The target was alkyl hydroperoxide reductase E from Actinomycetes: MTSPQGEAAGLEIGSAAPDFELPNQFGEPVRLSSLQGSPVVIVFYPFAFSRICTGELAEIRDRWDVFAASGARVLAVSVDSKFALRAFAEAERYDFPLLADFWPHGEVAKRYGIFDESSGMARRGTFILDREGIVRFRVINPAGEARDLGLYSSALAEIG

The starting binder was a 118-residue nanobody: EVQLVESGGGLVQPGGSLRLSCAASGFTFSIFIMSWVRQAPGKGLEWIGRIWERGDTRYNPSLQSLVTISRDNSKNTLYLQMNSLRAEDTATYYCARQGALGAELGYWGQGTTVTVSS

Here is the predicted structure of the unmutated complex.
Amino acid sequence: MTSPQGEAAGLEIGSAAPDFELPNQFGEPVRLSSLQGSPVVIVFYPFAFSRICTGELAEIRDRWDVFAASGARVLAVSVDSKFALRAFAEAERYDFPLLADFWPHGEVAKRYGIFDESSGMARRGTFILDREGIVRFRVINPAGEARDLGLYSSALAEIG
Amino acid sequence: EVQLVESGGGLVQPGGSLRLSCAASGFTFSIFIMSWVRQAPGKGLEWIGRIWERGDTRYNPSLQSLVTISRDNSKNTLYLQMNSLRAEDTATYYCARQGALGAELGYWGQGTTVTVSS
Repeated sequence: MTSPQGEAAGLEIGSAAPDFELPNQFGEPVRLSSLQGSPVVIVFYPFAFSRICTGELAEIRDRWDVFAASGARVLAVSVDSKFALRAFAEAERYDFPLLADFWPHGEVAKRYGIFDESSGMARRGTFILDREGIVRFRVINPAGEARDLGLYSSALAEIG
Repeated sequence: EVQLVESGGGLVQPGGSLRLSCAASGFTFSIFIMSWVRQAPGKGLEWIGRIWERGDTRYNPSLQSLVTISRDNSKNTLYLQMNSLRAEDTATYYCARQGALGAELGYWGQGTTVTVSS
């Protein structure tokens, strides 16, 4: 049964992002609405340790200046368990939160309209929220295409 | 309950060296990124550096020749070695544990004061 709150149509630019609470790689809860006051970059990705996902998150790690200028928070979200995510963050030295959308499986990705039912994982979708939690930018790439960090830089600059 | 207690501050002459300690309790120290940050009187916060769980470090480029961060996971203790101290290094020094949202966005100690003066 699909909840109306999970419809992709509710995430048009200008709409409020659905709230959620997910554990990070340490099992500590992170609630999206508690981040109001800062821009938020939500990076959905299929699975930890895949080549494209690893490269995308490494670029975020290495170009943190893009996010620091606006005080942005970065949340990386996949369907992996927190244990896989902690191993991933340790191996790659990611210090930003990796959130476990593990159970109910992909429930947050479904609410954001970027869960791929045929593969059971999130698509490569990024949503950038302003300080009030309103969607100001989105990009969704095919499975084989890395997202362009330069688009995040431009979107964050326009949010101010 | 997370607790971080800095110690080892005090008065030191220019050119001297000092080692600060941060005693951690109430959490599993060995799995978190730890950081040092300082605040000179009347100034903003200045990031000094961080140390990953396994001992890898990254430093503020302007300070990297003057400081060394280390950790002893068996003693739940974080260290900051400072050398060739200058008057401008006078500050309150804080240790920080990785928070839910990032390395320096978590728990902080009360700080220990270092004064570099003749």

The site on the target took in the loop residues F26 and R93 to P97, strand residues including N24, E28, V30 and R73, and helical residues including W64, R86 and E90. Numbering is sequential along each chain, with no antibody scheme applied. All structures and binding effects described here were computed, and none was measured in an experiment.

In the starting nanobody, CDR1 lay against target F26 and D95, CDR2 faced target E90, R93 and D95, and CDR3 reached both the strands and the loops. Each mutant was made from the best design so far, called the template, and compared with it.

With D56→G in CDR2, predicted affinity rose sharply. The aspartate had rested against target R93 in a salt bridge, whereas glycine only grazed R93 and E90. Elsewhere, binder I33, R50 and W52 gained packing against target F26, D95 and E90, respectively. Binder E104 no longer sat near the like-charged target D95, and binder Q98 lost contact with target F26. Removing the side chain may have let the nanobody settle into a fit worth more than the salt bridge. This mutant became the template.

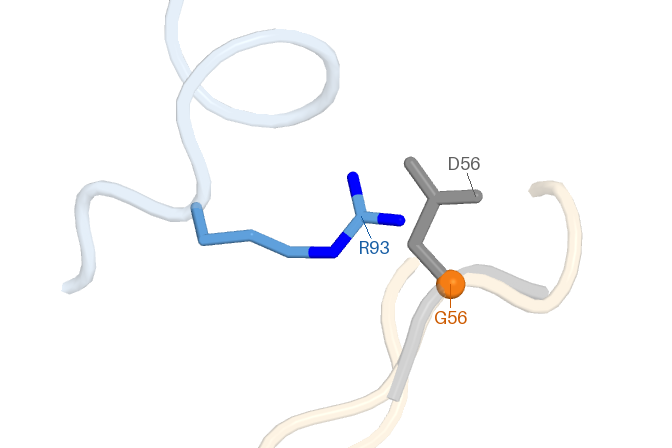
D56→G near target R93, with the old binder laid onto the new pose, the old side chain in gray, the new residue in orange and the target in blue. Only one of the repeated predictions is pictured each time, with dashes for its possible hydrogen bonds; the text goes by what most predictions agree on, which may be fewer bonds.

W52→Y, also in CDR2, greatly weakened the modelled interaction. The tryptophan had lain across target E90, R93, Y94 and D95 and hydrogen-bonded to the Y94 backbone. The tyrosine mutant could not be placed reliably, suggesting that its smaller ring was a poor substitute for the broad indole and its NH donor.

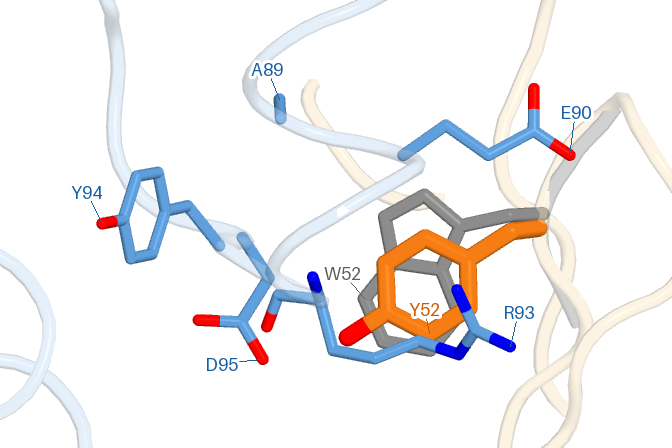
W52→Y laid onto the template pose, with target A89, E90, R93, Y94 and D95.

E53→A in CDR2 left predicted affinity about the same, and the template was retained. The glutamate had formed a salt bridge with target R86 while sitting near the negative target E90. Alanine gave up both and made a backbone hydrogen bond to E90, so gains and losses may have cancelled.

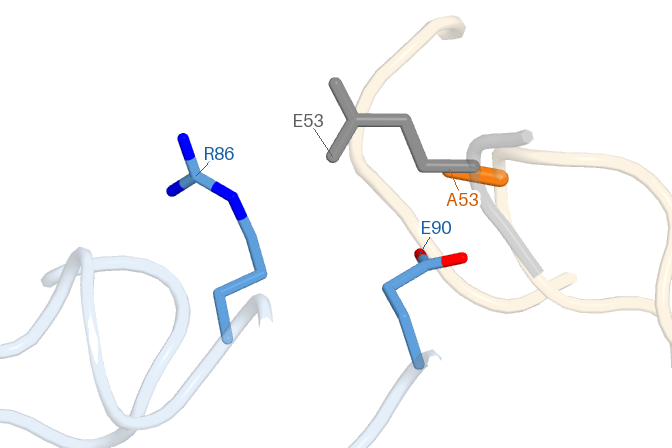
E53→A beside target R86 and E90.

The E53→D mutant underperformed the template in silico. The shorter acid kept both the salt bridge to target R86 and the unfavorable proximity to target E90, so the contacts did not explain the decline.

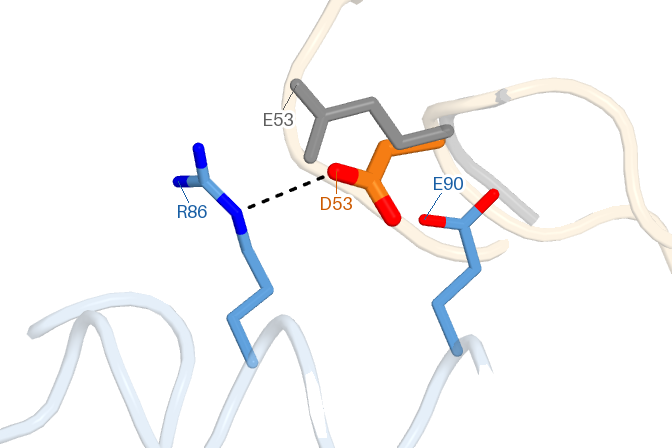
E53→D beside target R86 and E90.

After I33→G in CDR1, predicted affinity fell steeply. Isoleucine had packed against target F26 and D95, while glycine scarcely reached F26. Binder W52 also lost its packing with target Y94, and binder Q98 its packing with target D95. New contacts elsewhere with target F26, R86 and R93 apparently did not compensate.

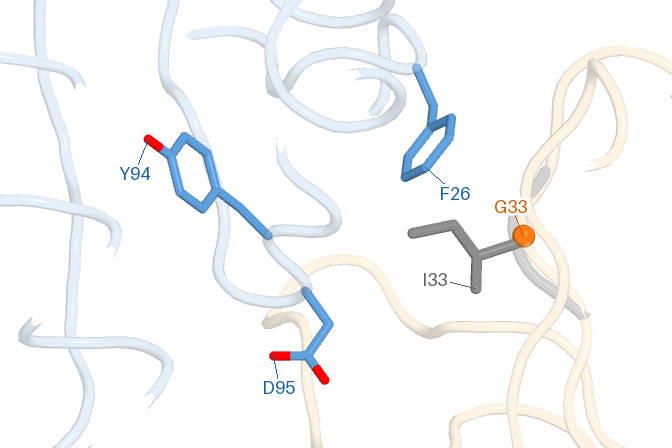
I33→G with target F26, Y94 and D95.

R54→K in CDR2 made little difference to the modelled interaction and was not kept. Both residues leaned on target E90 and made a backbone hydrogen bond to it, so neither contact seemed to need arginine's guanidinium group.

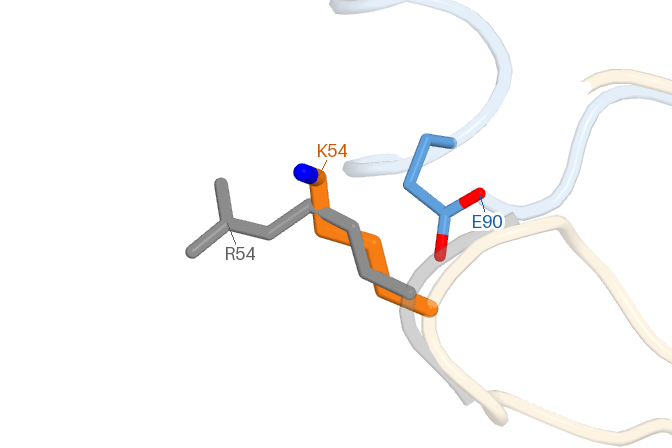
R54→K next to target E90.

W52→H produced a large decrease in predicted affinity. No dependable pose emerged for this mutant. Histidine can donate a hydrogen bond, but its small polar ring probably could not cover target E90, R93, Y94 and D95 as tryptophan had.

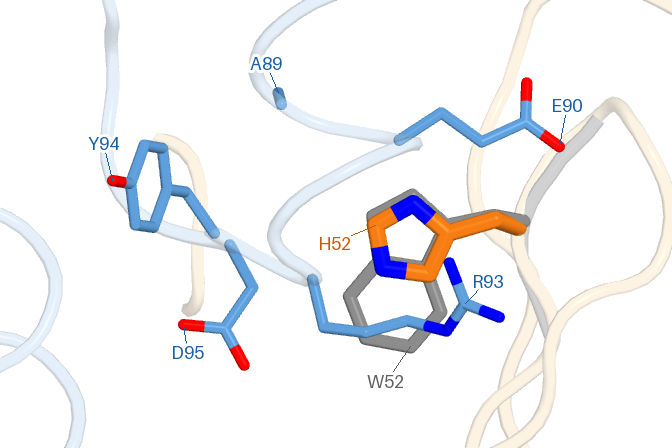
W52→H laid onto the template pose, with target A89, E90, R93, Y94 and D95.

In CDR3, Q98→K made the modelled interaction much weaker. Glutamine had nestled against target D95 and hydrogen-bonded to its backbone, and with lysine the binding mode became uncertain. Although a positive charge might seem suited to a nearby aspartate, the shape and hydrogen bonding of the neutral amide appeared to matter more.

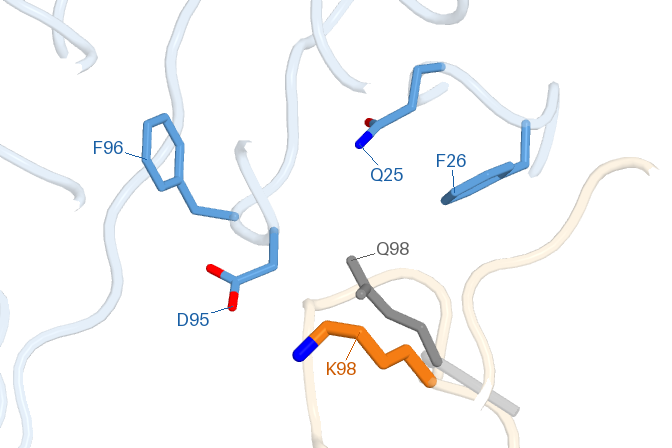
Q98→K with target Q25, F26, D95 and F96.

The CDR3 mutant A103→P outperformed the template in silico. Alanine had only brushed target D95, whereas the proline ring packed against both D95 and target W64. Binder G55 and T57 gained backbone hydrogen bonds to target E90 and R93, respectively, and binder A100 came to rest on target E28. Proline plausibly added nonpolar contact while stiffening the loop. The change was carried forward alongside G56.

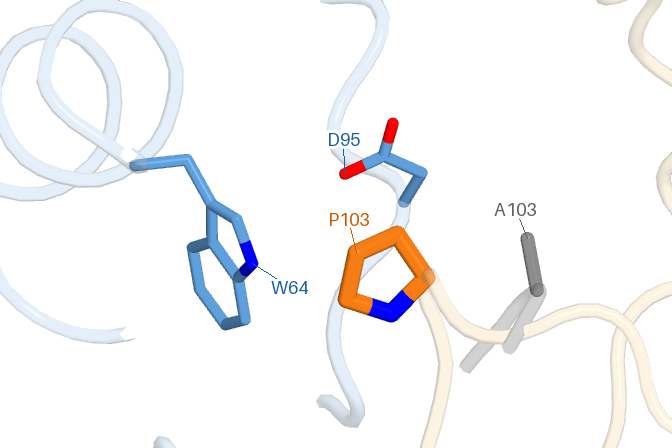
A103→P with target W64 and D95.

When W52→Y was made on this new template, predicted affinity fell sharply. Tryptophan had packed against target E90, R93 and Y94 and hydrogen-bonded to the backbones of target A89 and Y94, but tyrosine retained only the R93 contact. The hydrogen bonds from binder G55 and T57 also disappeared, as did the contact between binder I31 and target F26. Gains elsewhere, including a salt bridge from binder R58 to target D95, seemed insufficient to offset these losses.

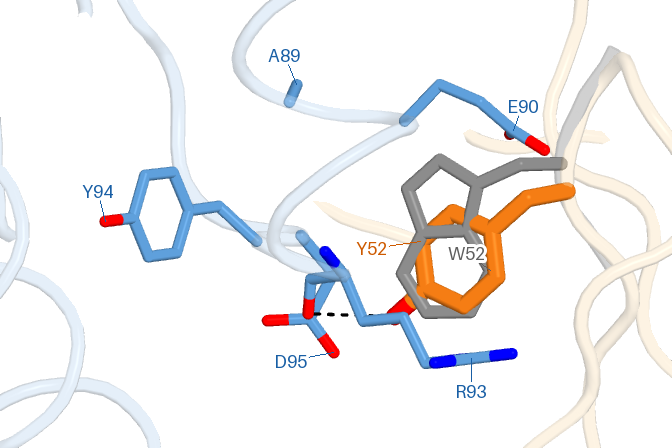
W52→Y with target A89, E90, R93, Y94 and D95.

E53→G increased predicted affinity. Glycine made only marginal contact with target E90, giving up the salt bridge to target R86 along with the repulsion from E90. Binder G55 also lost its hydrogen bond to E90. Alanine had removed the same charge without benefit, although on an earlier template, so glycine's minimal size or backbone freedom may have contributed. The template now carried G53, G56 and P103.

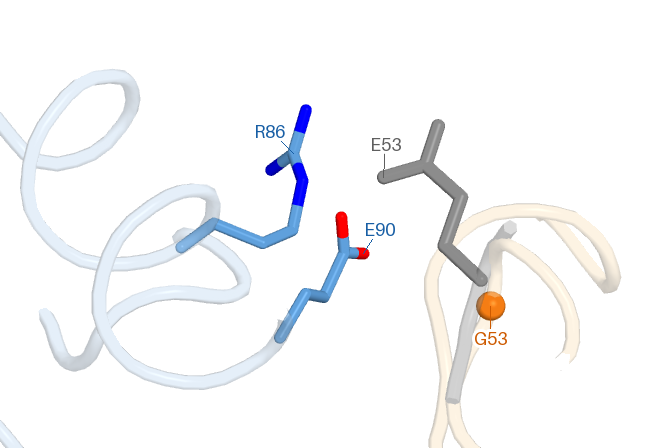
E53→G beside target R86 and E90.

With I33→S, predicted affinity was essentially unchanged, and isoleucine stayed in the template. Serine lost the packing against target D95 and hardly met target F26, which gained contact with binder Q98 and lost it with binder I31. Since serine was tolerated, the earlier penalty for glycine may have reflected backbone flexibility or the different template more than lost bulk.

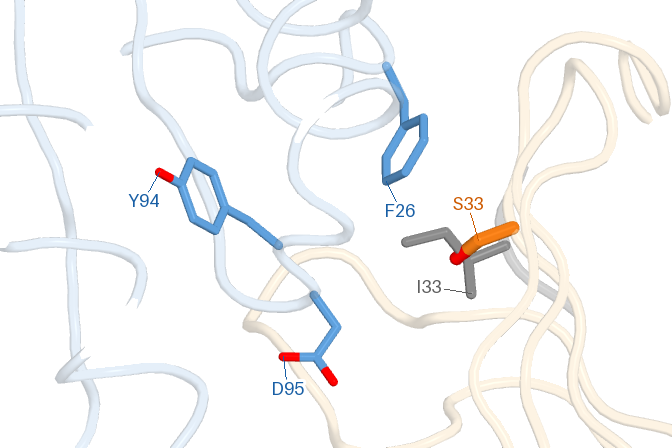
I33→S with target F26, Y94 and D95.

The CDR1 mutant F32→L roughly matched the template in silico and was set aside. Phenylalanine had touched target F26 and E28, while leucine kept only F26. An aliphatic side chain therefore seemed adequate against this aromatic residue.

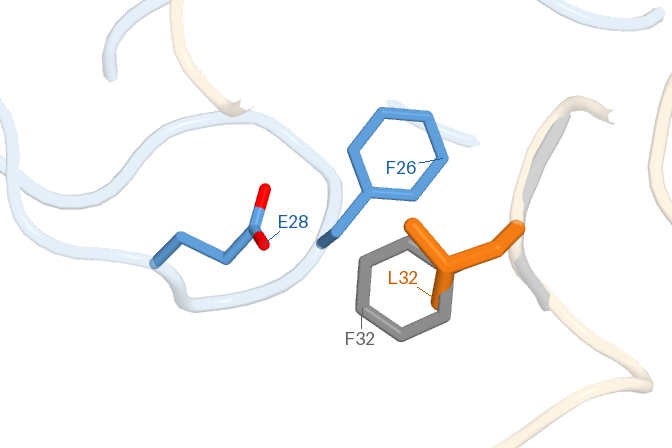
F32→L with target F26 and E28.

E104→Y in CDR3 had no clear effect on predicted affinity and was not adopted. It exchanged a salt bridge with target R73 for packing against R73 and target W64, apparently an even trade.

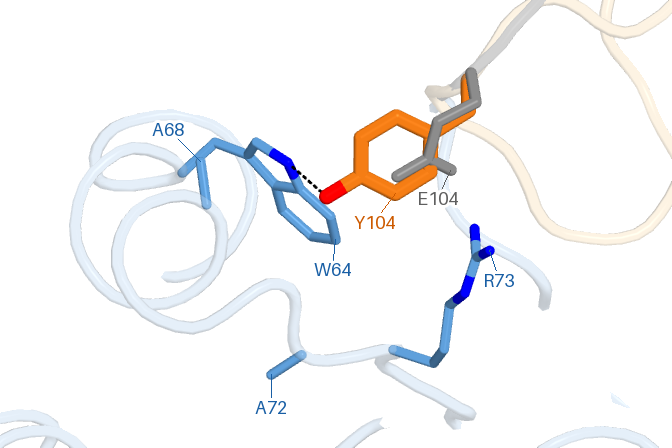
E104→Y with target W64, A68, A72 and R73.

Following R50→L in CDR2, the modelled interaction got weaker. Arginine had lain along target D95 and paired with its charge, whereas the shorter, neutral leucine hardly reached it. Binder W52 also lost packing with target Y94 and D95. Binder R58 lost its packing with target R61 and formed its own salt bridge to D95, which seemed an incomplete replacement.

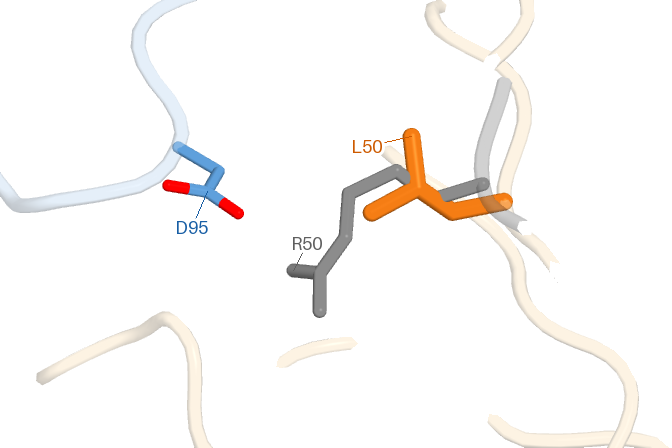
R50→L next to target D95.

R97→P, at the base of CDR3, caused a large fall in predicted affinity. Arginine had formed a salt bridge with target E28, and the mutant had no well-defined position on the target. Proline both removes the charge and constrains the backbone, and either could have been responsible.

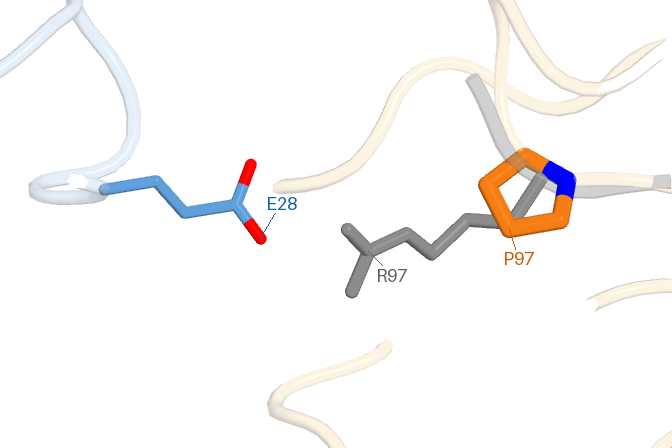
R97→P laid onto the template pose, with target E28.

Under R54→H, predicted affinity held about level, leaving the template as it was. Histidine packed against target E90 as arginine had and added a hydrogen bond to its backbone. Together with the lysine result, this suggested a tolerant position.

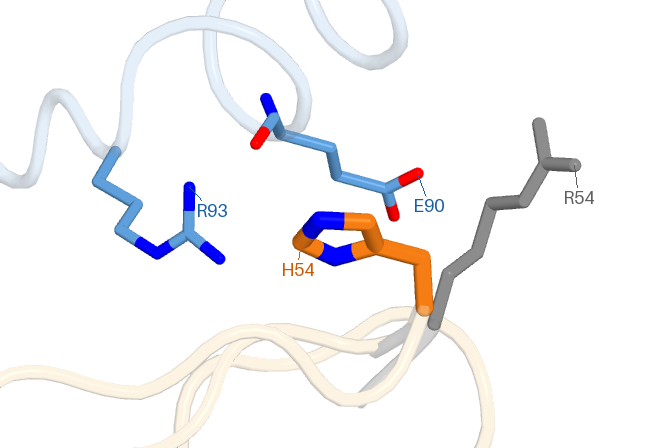
R54→H with target E90 and R93.

A100→P in CDR3 left the modelled interaction about as strong as before and was not carried forward. Proline preserved alanine's backbone hydrogen bond to target N24 and its packing against target E28, without adding a new partner.

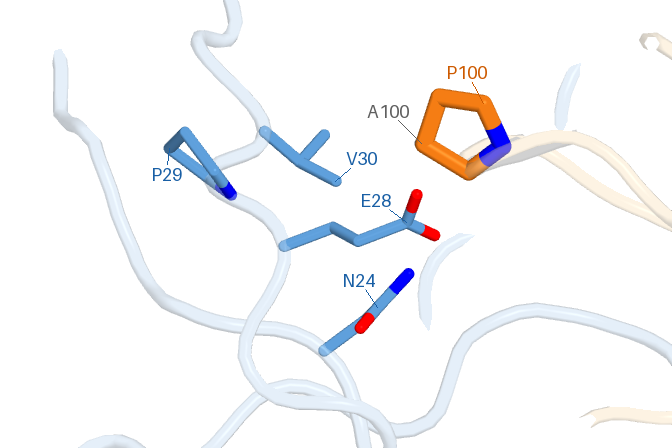
A100→P with target N24, E28, P29 and V30.

The best design overall combined E53→G, D56→G and A103→P. It far outperformed the starting nanobody in silico, and its interface was predicted with confidence.

Its sequence was: EVQLVESGGGLVQPGGSLRLSCAASGFTFSIFIMSWVRQAPGKGLEWIGRIWGRGGTRYNPSLQSLVTISRDNSKNTLYLQMNSLRAEDTATYYCARQGALGPELGYWGQGTTVTVSS

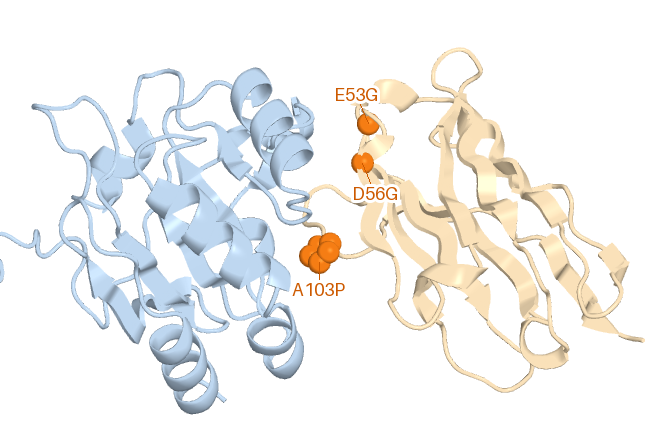
The final complex, with the target in pale blue, the binder in pale orange and the side chains that differ from the start as orange spheres.

Taken together, the predictions favored a binder built around the target stretch from E90 to D95. On the binder, this meant tryptophan at 52 for broad packing and a hydrogen bond to the target backbone, arginine at 50 to pair with target D95, and glutamine at 98 to bond to the D95 backbone. They also favored glycine at 53 and 56, even at the cost of salt bridges, and proline at 103 against target W64 and D95. Arginine at binder 97, opposite target E28, was preferred, although only proline was tested against it.

The models allowed more freedom elsewhere in the binder, accepting leucine at 32, serine at 33, lysine or histidine at 54, proline at 100 and tyrosine at 104. They disfavored smaller rings at 52, aspartate at 53 or 56, glycine at 33, leucine at 50, proline at 97 and lysine at 98.